Mutating a minibinder against Protein yippee-like

The target was Protein yippee-like: MGLAYNIYLNSKRIYGCKICKTHLADHDEIISRNFRGQHGKAFLFNSVVNVQLGEAGERNMITGRHVVRDVSCRQCKEVVGWKYDRAYESTEKYKEGKYILEQELMCQVS

The starting binder was: SFYAEVKRRAKEIARRLVEEEGDIERGLKVLAPRIKALHQLYMSMPGESKLKRATSEAHQGLTDLYEELAPEAKGDYN

Co-folded model of the target and the binder:
Amino acid sequence: MGLAYNIYLNSKRIYGCKICKTHLADHDEIISRNFRGQHGKAFLFNSVVNVQLGEAGERNMITGRHVVRDVSCRQCKEVVGWKYDRAYESTEKYKEGKYILEQELMCQVS
Amino acid sequence: SFYAEVKRRAKEIARRLVEEEGDIERGLKVLAPRIKALHQLYMSMPGESKLKRATSEAHQGLTDLYEELAPEAKGDYN
Repeated sequence: MGLAYNIYLNSKRIYGCKICKTHLADHDEIISRNFRGQHGKAFLFNSVVNVQLGEAGERNMITGRHVVRDVSCRQCKEVVGWKYDRAYESTEKYKEGKYILEQELMCQVS
Repeated sequence: SFYAEVKRRAKEIARRLVEEEGDIERGLKVLAPRIKALHQLYMSMPGESKLKRATSEAHQGLTDLYEELAPEAKGDYN
């Protein structure tokens, strides 16, 4: 009974892991389409599902210092983005607790 | 396309701004606040519109140049 299992989203537009198609996020949860990751375009999401988080680490970004964690697909373990734990700049606080998924690491599953 | 032209032109303008500084490091310091301002402008626009999409394309043009001039910043985002 304590084993994790996947959540299935039931919305019109859903993104999944590019490799295993596990549901990751609802399109309607996108906060901004105007982010960049290592693999190009990335989307900021209010919430995601079926992920596991890596260790927190500090990063210096164009917009300042942040604490982030890798976000991985829980099913296939591939890194798909990152989570903002903390933003030191006041103008960047809107990111805290939010998730980035990289466009090239996901696909639309519905 | 119009949006591809917006992106191309934004990058071109940004390149001229960087070149005017005569030093890549100074140019990046001038460019970074403009990238941030474009993202903030994008976030300030409700809904979906041609202007909002054009703002996103301009932001991408400037970000492309920044990453071209500072490859170590690639993946180091808004």

All structures and effects on binding here were predicted by computer, not measured.

1. Mutating the binder's aspartate 76 to methionine left predicted binding about the same. This loop residue traded packing against the target's Met61 for a backbone hydrogen bond with Ile62, and binder Glu48 gained a salt bridge to target Arg33. The starting design remained the baseline.

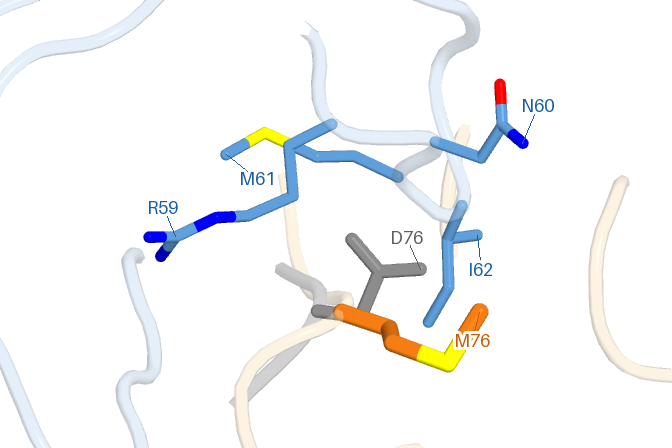
Aspartate 76 (gray) to methionine (orange), with target Arg59, Asn60, Met61 and Ile62 in blue. Dashes in these pictures mark polar contacts in a single prediction; the discussion ignores those that don't recur across predictions.

2. Aspartate 64 to threonine with asparagine 78 to glycine ranked lower. Asp64, on helix 3, had formed a salt bridge with target Arg36, while the terminal Asn78 had contacted target Asn34, Phe35, Tyr84 and Lys95. The variant could not be placed reliably, so its contacts were uncertain.

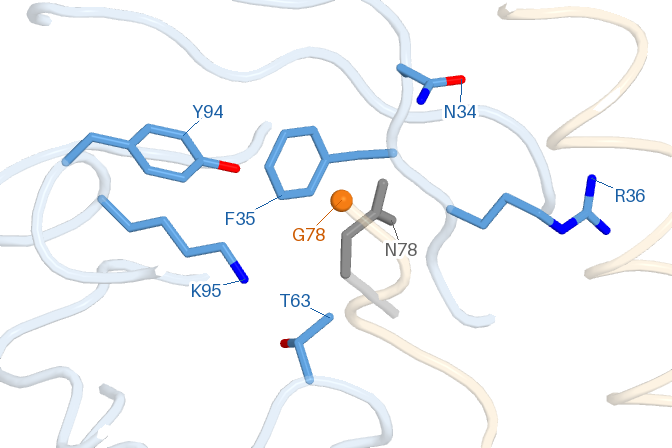
Asparagine 78 to glycine, with target Asn34, Phe35, Arg36 and Lys95.

3. Isoleucine 24 to threonine with glutamine 60 to phenylalanine was predicted to bind far better and became the baseline. On helix 3, Gln60 had only grazed target Asn34 and Arg36, whereas Phe60 packed against both, plus Phe35 and Lys41. Binder Thr63 also gained a hydrogen bond to Arg36. Position 24, on helix 2, made no lasting target contact, so the ring's broader packing was the likelier cause, though neither mutation was tested alone.

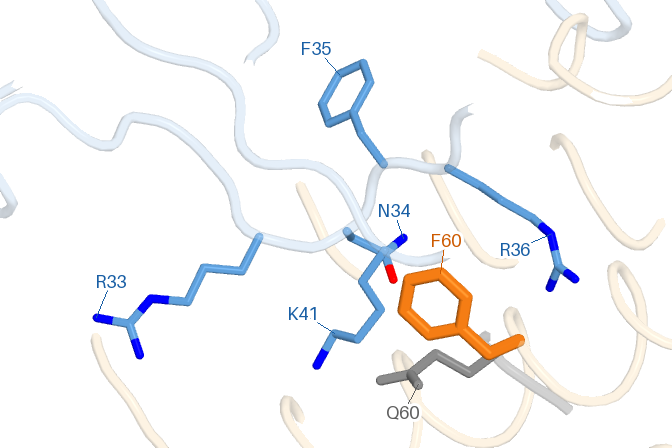
Glutamine 60 to phenylalanine, with target Asn34, Phe35, Arg36 and Lys41.

4. Aspartate 76 to leucine plus asparagine 78 to isoleucine was predicted to weaken binding. Leu76 lost the baseline's packing against target Met61 and its backbone bond to Ile62. Ile78 still lay against target Phe35, but lacked the amide that had hydrogen-bonded to the backbone of Asn34 and Arg36. Either loss could have mattered.

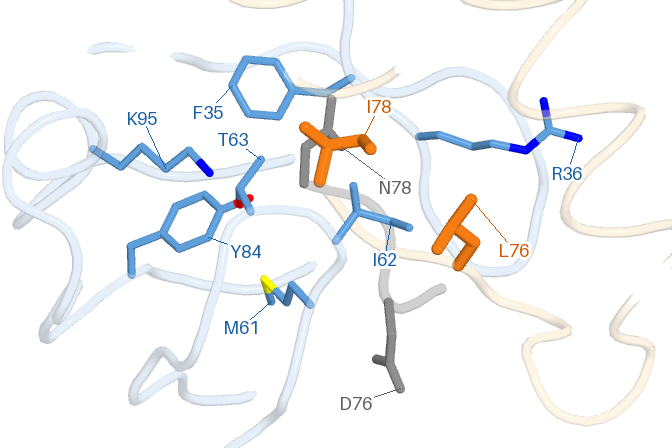
Asparagine 78 to isoleucine and aspartate 76 to leucine, with target Phe35, Arg36, Met61 and Ile62.

5. With methionine 43 to arginine and glutamate 67 to arginine, the design ranked far lower. On helix 2, Arg43 stayed against target Tyr94 but exchanged contact with Ser32 for a bond to Thr91's backbone. On helix 3, Arg67 reached target Gln38 but put a positive charge beside Arg36, where there had been a salt bridge. Repulsion plausibly contributed.

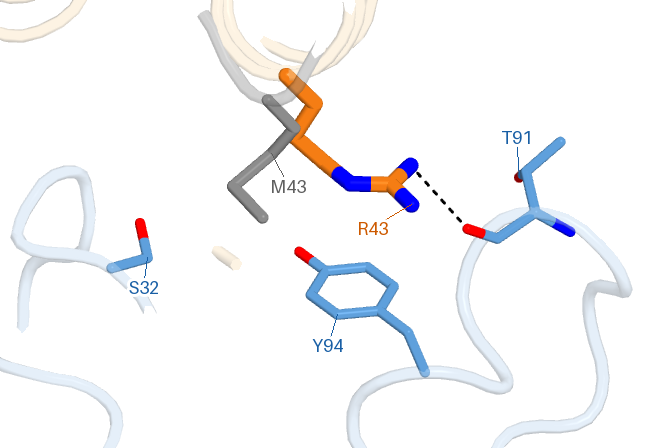
Methionine 43 to arginine, with target Ser32, Thr91 and Tyr94.

6. The alanine 32 to valine variant was predicted to bind worse. This helix 2 residue went from brushing target Ile62 to packing against it. Added hydrophobic contact usually helps, so the contacts did not explain the result.

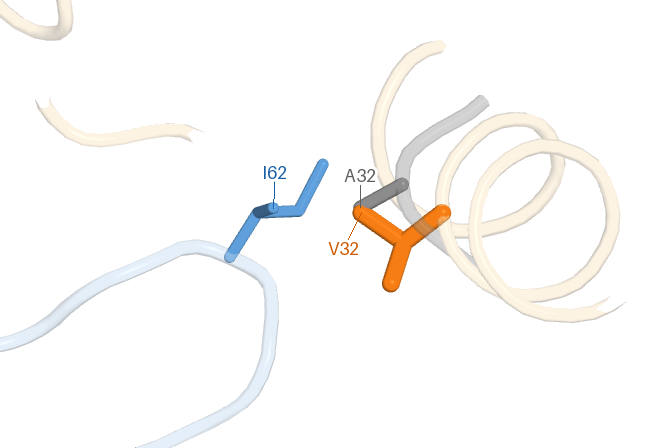
Alanine 32 to valine, with target Ile62.

7. Changing glutamate 67 to histidine weakened predicted binding. Histidine rested against target Arg36 without the salt bridge, and binder Thr63 lost its hydrogen bond to the same arginine. A mostly neutral ring apparently could not replace the negative charge.

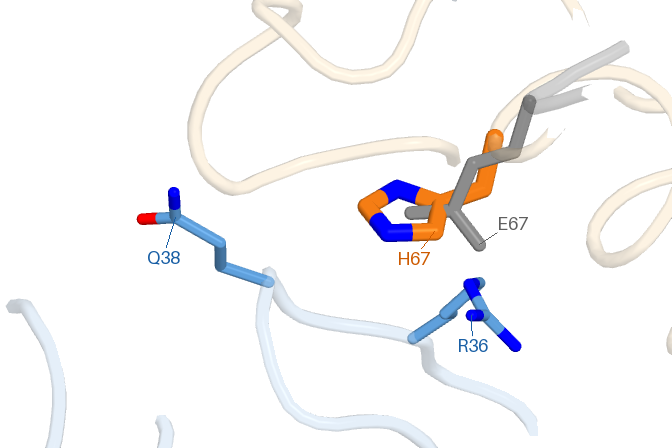
Glutamate 67 to histidine, with target Arg36 and Gln38.

8. Threonine 63 to tyrosine together with asparagine 78 to glutamine ranked much lower. On helix 3, Tyr63 packed against target Arg36 and Ile62 but gave up the hydrogen bond to Arg36. Gln78 no longer bonded to that arginine's backbone, and binder Asp76 lost its contacts with target Met61 and Ile62.

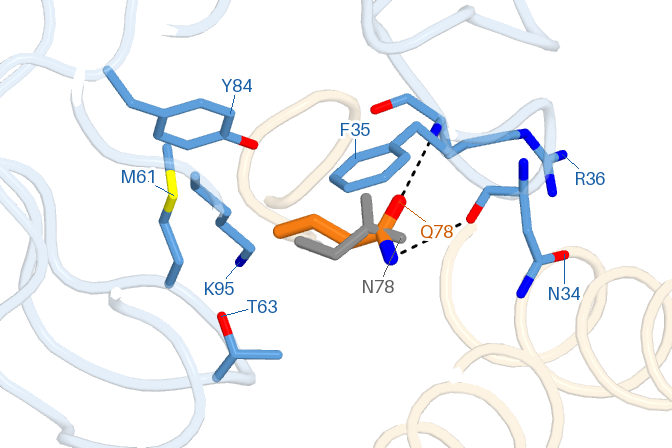
Asparagine 78 to glutamine, with target Asn34, Phe35 and Arg36.

9. Asparagine 78 to glutamine alone was predicted to weaken binding greatly. Gln78 kept asparagine's contacts and added a backbone bond to target Thr63, while binder Asp76 lost its packing against target Met61. The extra methylene may have displaced the loop, but the contacts hardly accounted for so large a drop.

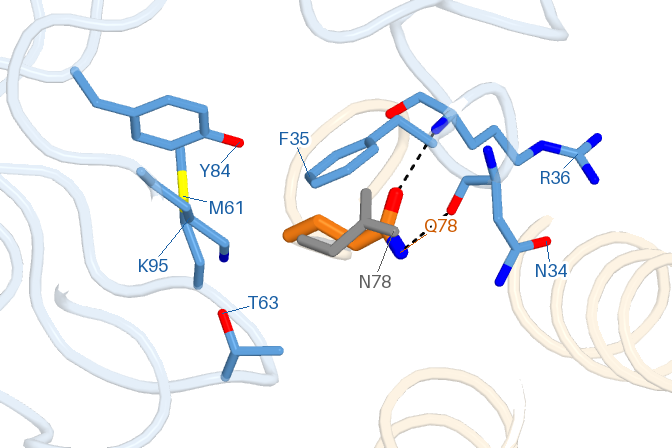
Asparagine 78 to glutamine, with target Phe35, Met61, Thr63, Tyr84 and Lys95.

10. Lysine 7 to isoleucine was predicted to strengthen binding and was carried forward. Neither residue at this helix 1 position held a target contact, so the effect was presumably indirect, perhaps through helix packing. Binder Ala32 now packed against target Ile62 and binder Lys36 gained a salt bridge to target Glu89, although binder His59 lost a hydrogen bond and Tyr77 some packing.

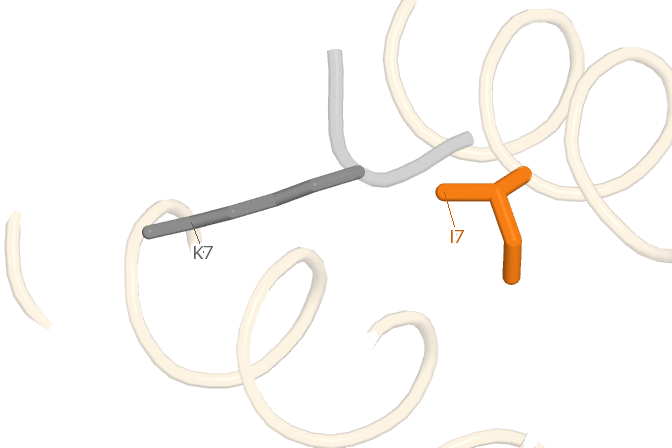
Lysine 7 to isoleucine, with the old binder laid onto the new pose and no target residue near enough to draw.

11. Aspartate 76 to methionine, made on this baseline, ranked far lower. Asp76 by now had a salt bridge with target Arg59 as well as contacts with Met61 and Ile62, whereas Met76 only lay against target Asn60. The starting design had no such bridge to lose, which may explain why the same mutation was neutral there.

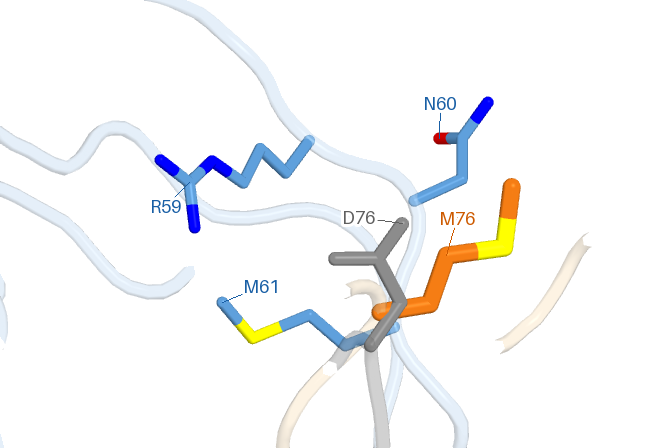
Aspartate 76 to methionine, with target Arg59, Asn60 and Met61.

12. Combining methionine 43 to glutamate with aspartate 76 to methionine gave much worse predicted binding. Glu43 hydrogen-bonded to target Ser32 and stayed against Tyr94. Met76 kept the backbone bond to target Ile62 but lost the Arg59 bridge and Met61 packing, the more probable source of the damage.

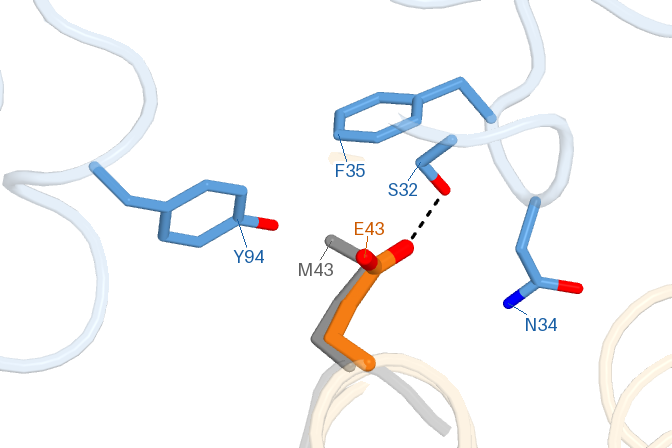
Methionine 43 to glutamate, with target Ser32, Asn34, Phe35 and Tyr94.

13. By itself, methionine 43 to glutamate ranked about level with the baseline and was not kept. A hydrogen bond replaced packing at target Ser32 while the Tyr94 contact persisted, seemingly an even trade. This pointed to binder Met76 as the previous variant's problem.

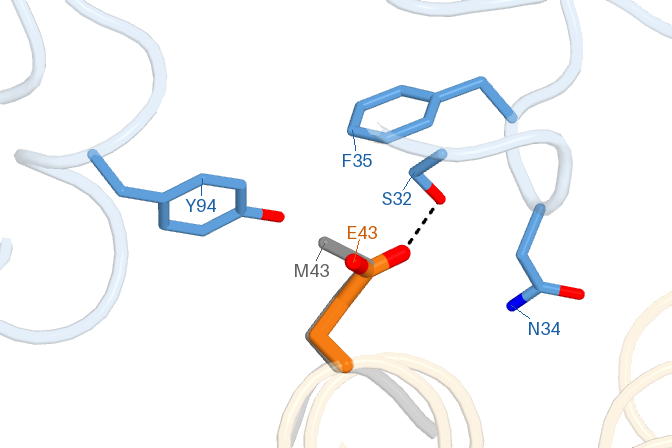
Methionine 43 to glutamate, with target Ser32 and Tyr94.

14. Serine 44 to alanine plus aspartate 76 to methionine was predicted to bind far worse. Position 44, on helix 2, had no stable target contact in either form. Met76 again lost target Arg59 and Met61, and binder Tyr77 lost its backbone bond to target Thr63.

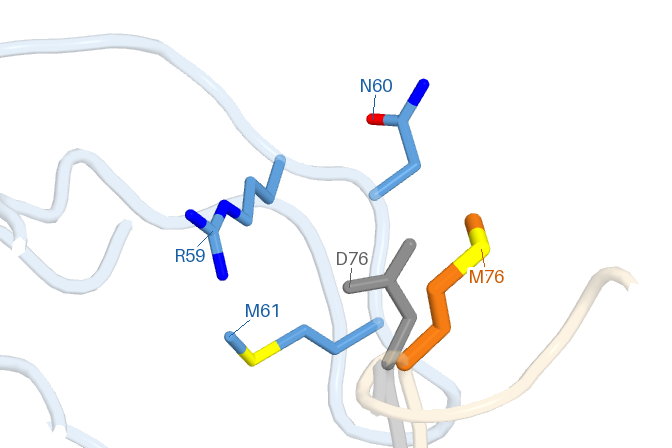
Aspartate 76 to methionine, with target Arg59, Asn60 and Met61.

15. The variant pairing lysine 29 to glutamate with aspartate 76 to methionine ranked far lower. Position 29, on helix 2, did not engage the target either way. Met76 merely skimmed target Asn60, Met61 and Ile62, and the Arg59 bridge was gone, as in every Met76 variant of this baseline.

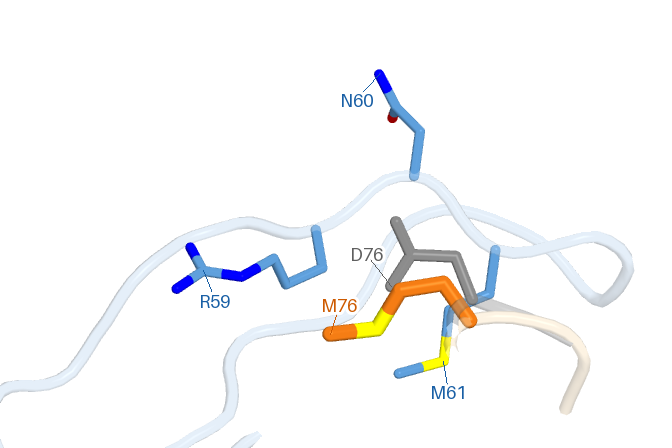
Aspartate 76 to methionine, shown with target Arg59 through Met61.

16. Methionine 43 to glutamate with arginine 53 to glutamate was predicted to bind better, and both joined the baseline. Glu43 again bonded to target Ser32, while binder His39 traded its hydrogen bonds with target Asn34 for one to Glu92 and packing against target Thr63. Position 53, on helix 3, made no lasting target contact. Since Glu43 alone was neutral, Glu53 presumably helped indirectly, by itself or in combination.

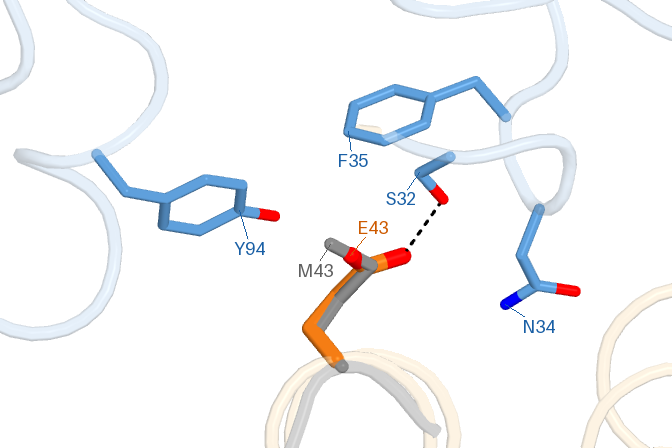
Methionine 43 to glutamate, with target Ser32, Asn34, Phe35 and Tyr94.

17. Glycine 75 to tyrosine with tyrosine 77 to aspartate ranked much lower. In the binder's loop, Gly75 had only lightly touched the target, while Tyr77 had packed against target Arg36 and formed backbone bonds with target Ile62 and Thr63. No reliable pose emerged, so crowding at 75 and loss of the ring at 77 were only possible explanations.

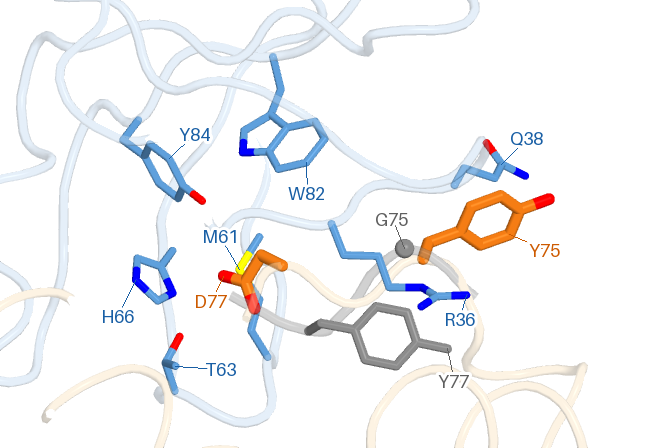
Tyrosine 77 to aspartate and glycine 75 to tyrosine, laid onto the earlier design's pose, with target Arg36, Gln38, Met61 and Thr63.

The best design was variant 16, which carried Ile7, Thr24, Glu43, Glu53 and Phe60. It ranked far higher than the start and had a confidently predicted interface.

Its sequence was: SFYAEVIRRAKEIARRLVEEEGDTERGLKVLAPRIKALHQLYESMPGESKLKEATSEAHFGLTDLYEELAPEAKGDYN

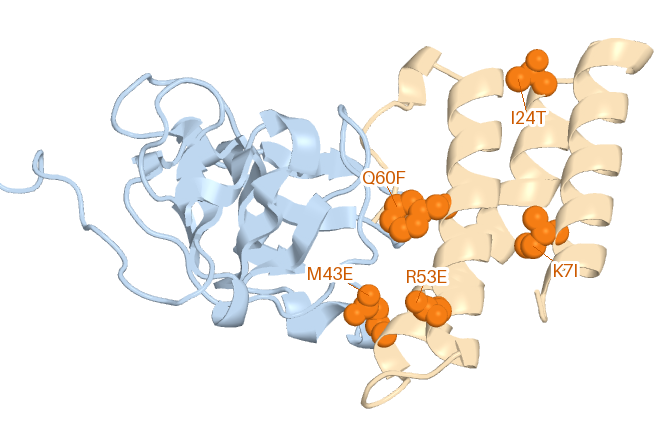
The final complex, with the target pale blue, the binder pale orange and side chains that differ from the start as orange spheres.

Against this target, the predictions favored surrounding its Arg36 with acids at binder positions 64 and 67, a hydrogen-bonding threonine at 63 and tyrosine at 77. They also appeared to favor an aromatic ring at 60, against target Asn34, Phe35 and Lys41. The binder's terminal loop did best with aspartate at 76, facing target Arg59, and asparagine at 78, bonding to the target's backbone. On helix 2, Lys36 and His39 met target Glu89 and Glu92, though neither was varied, and position 43 accepted methionine or glutamate against target Tyr94.

The predictions argued against giving up the negative charge at binder position 67, replacing Asp76 once its salt bridge had formed, enlarging Ala32 to valine, or changing Asn78, even to glutamine.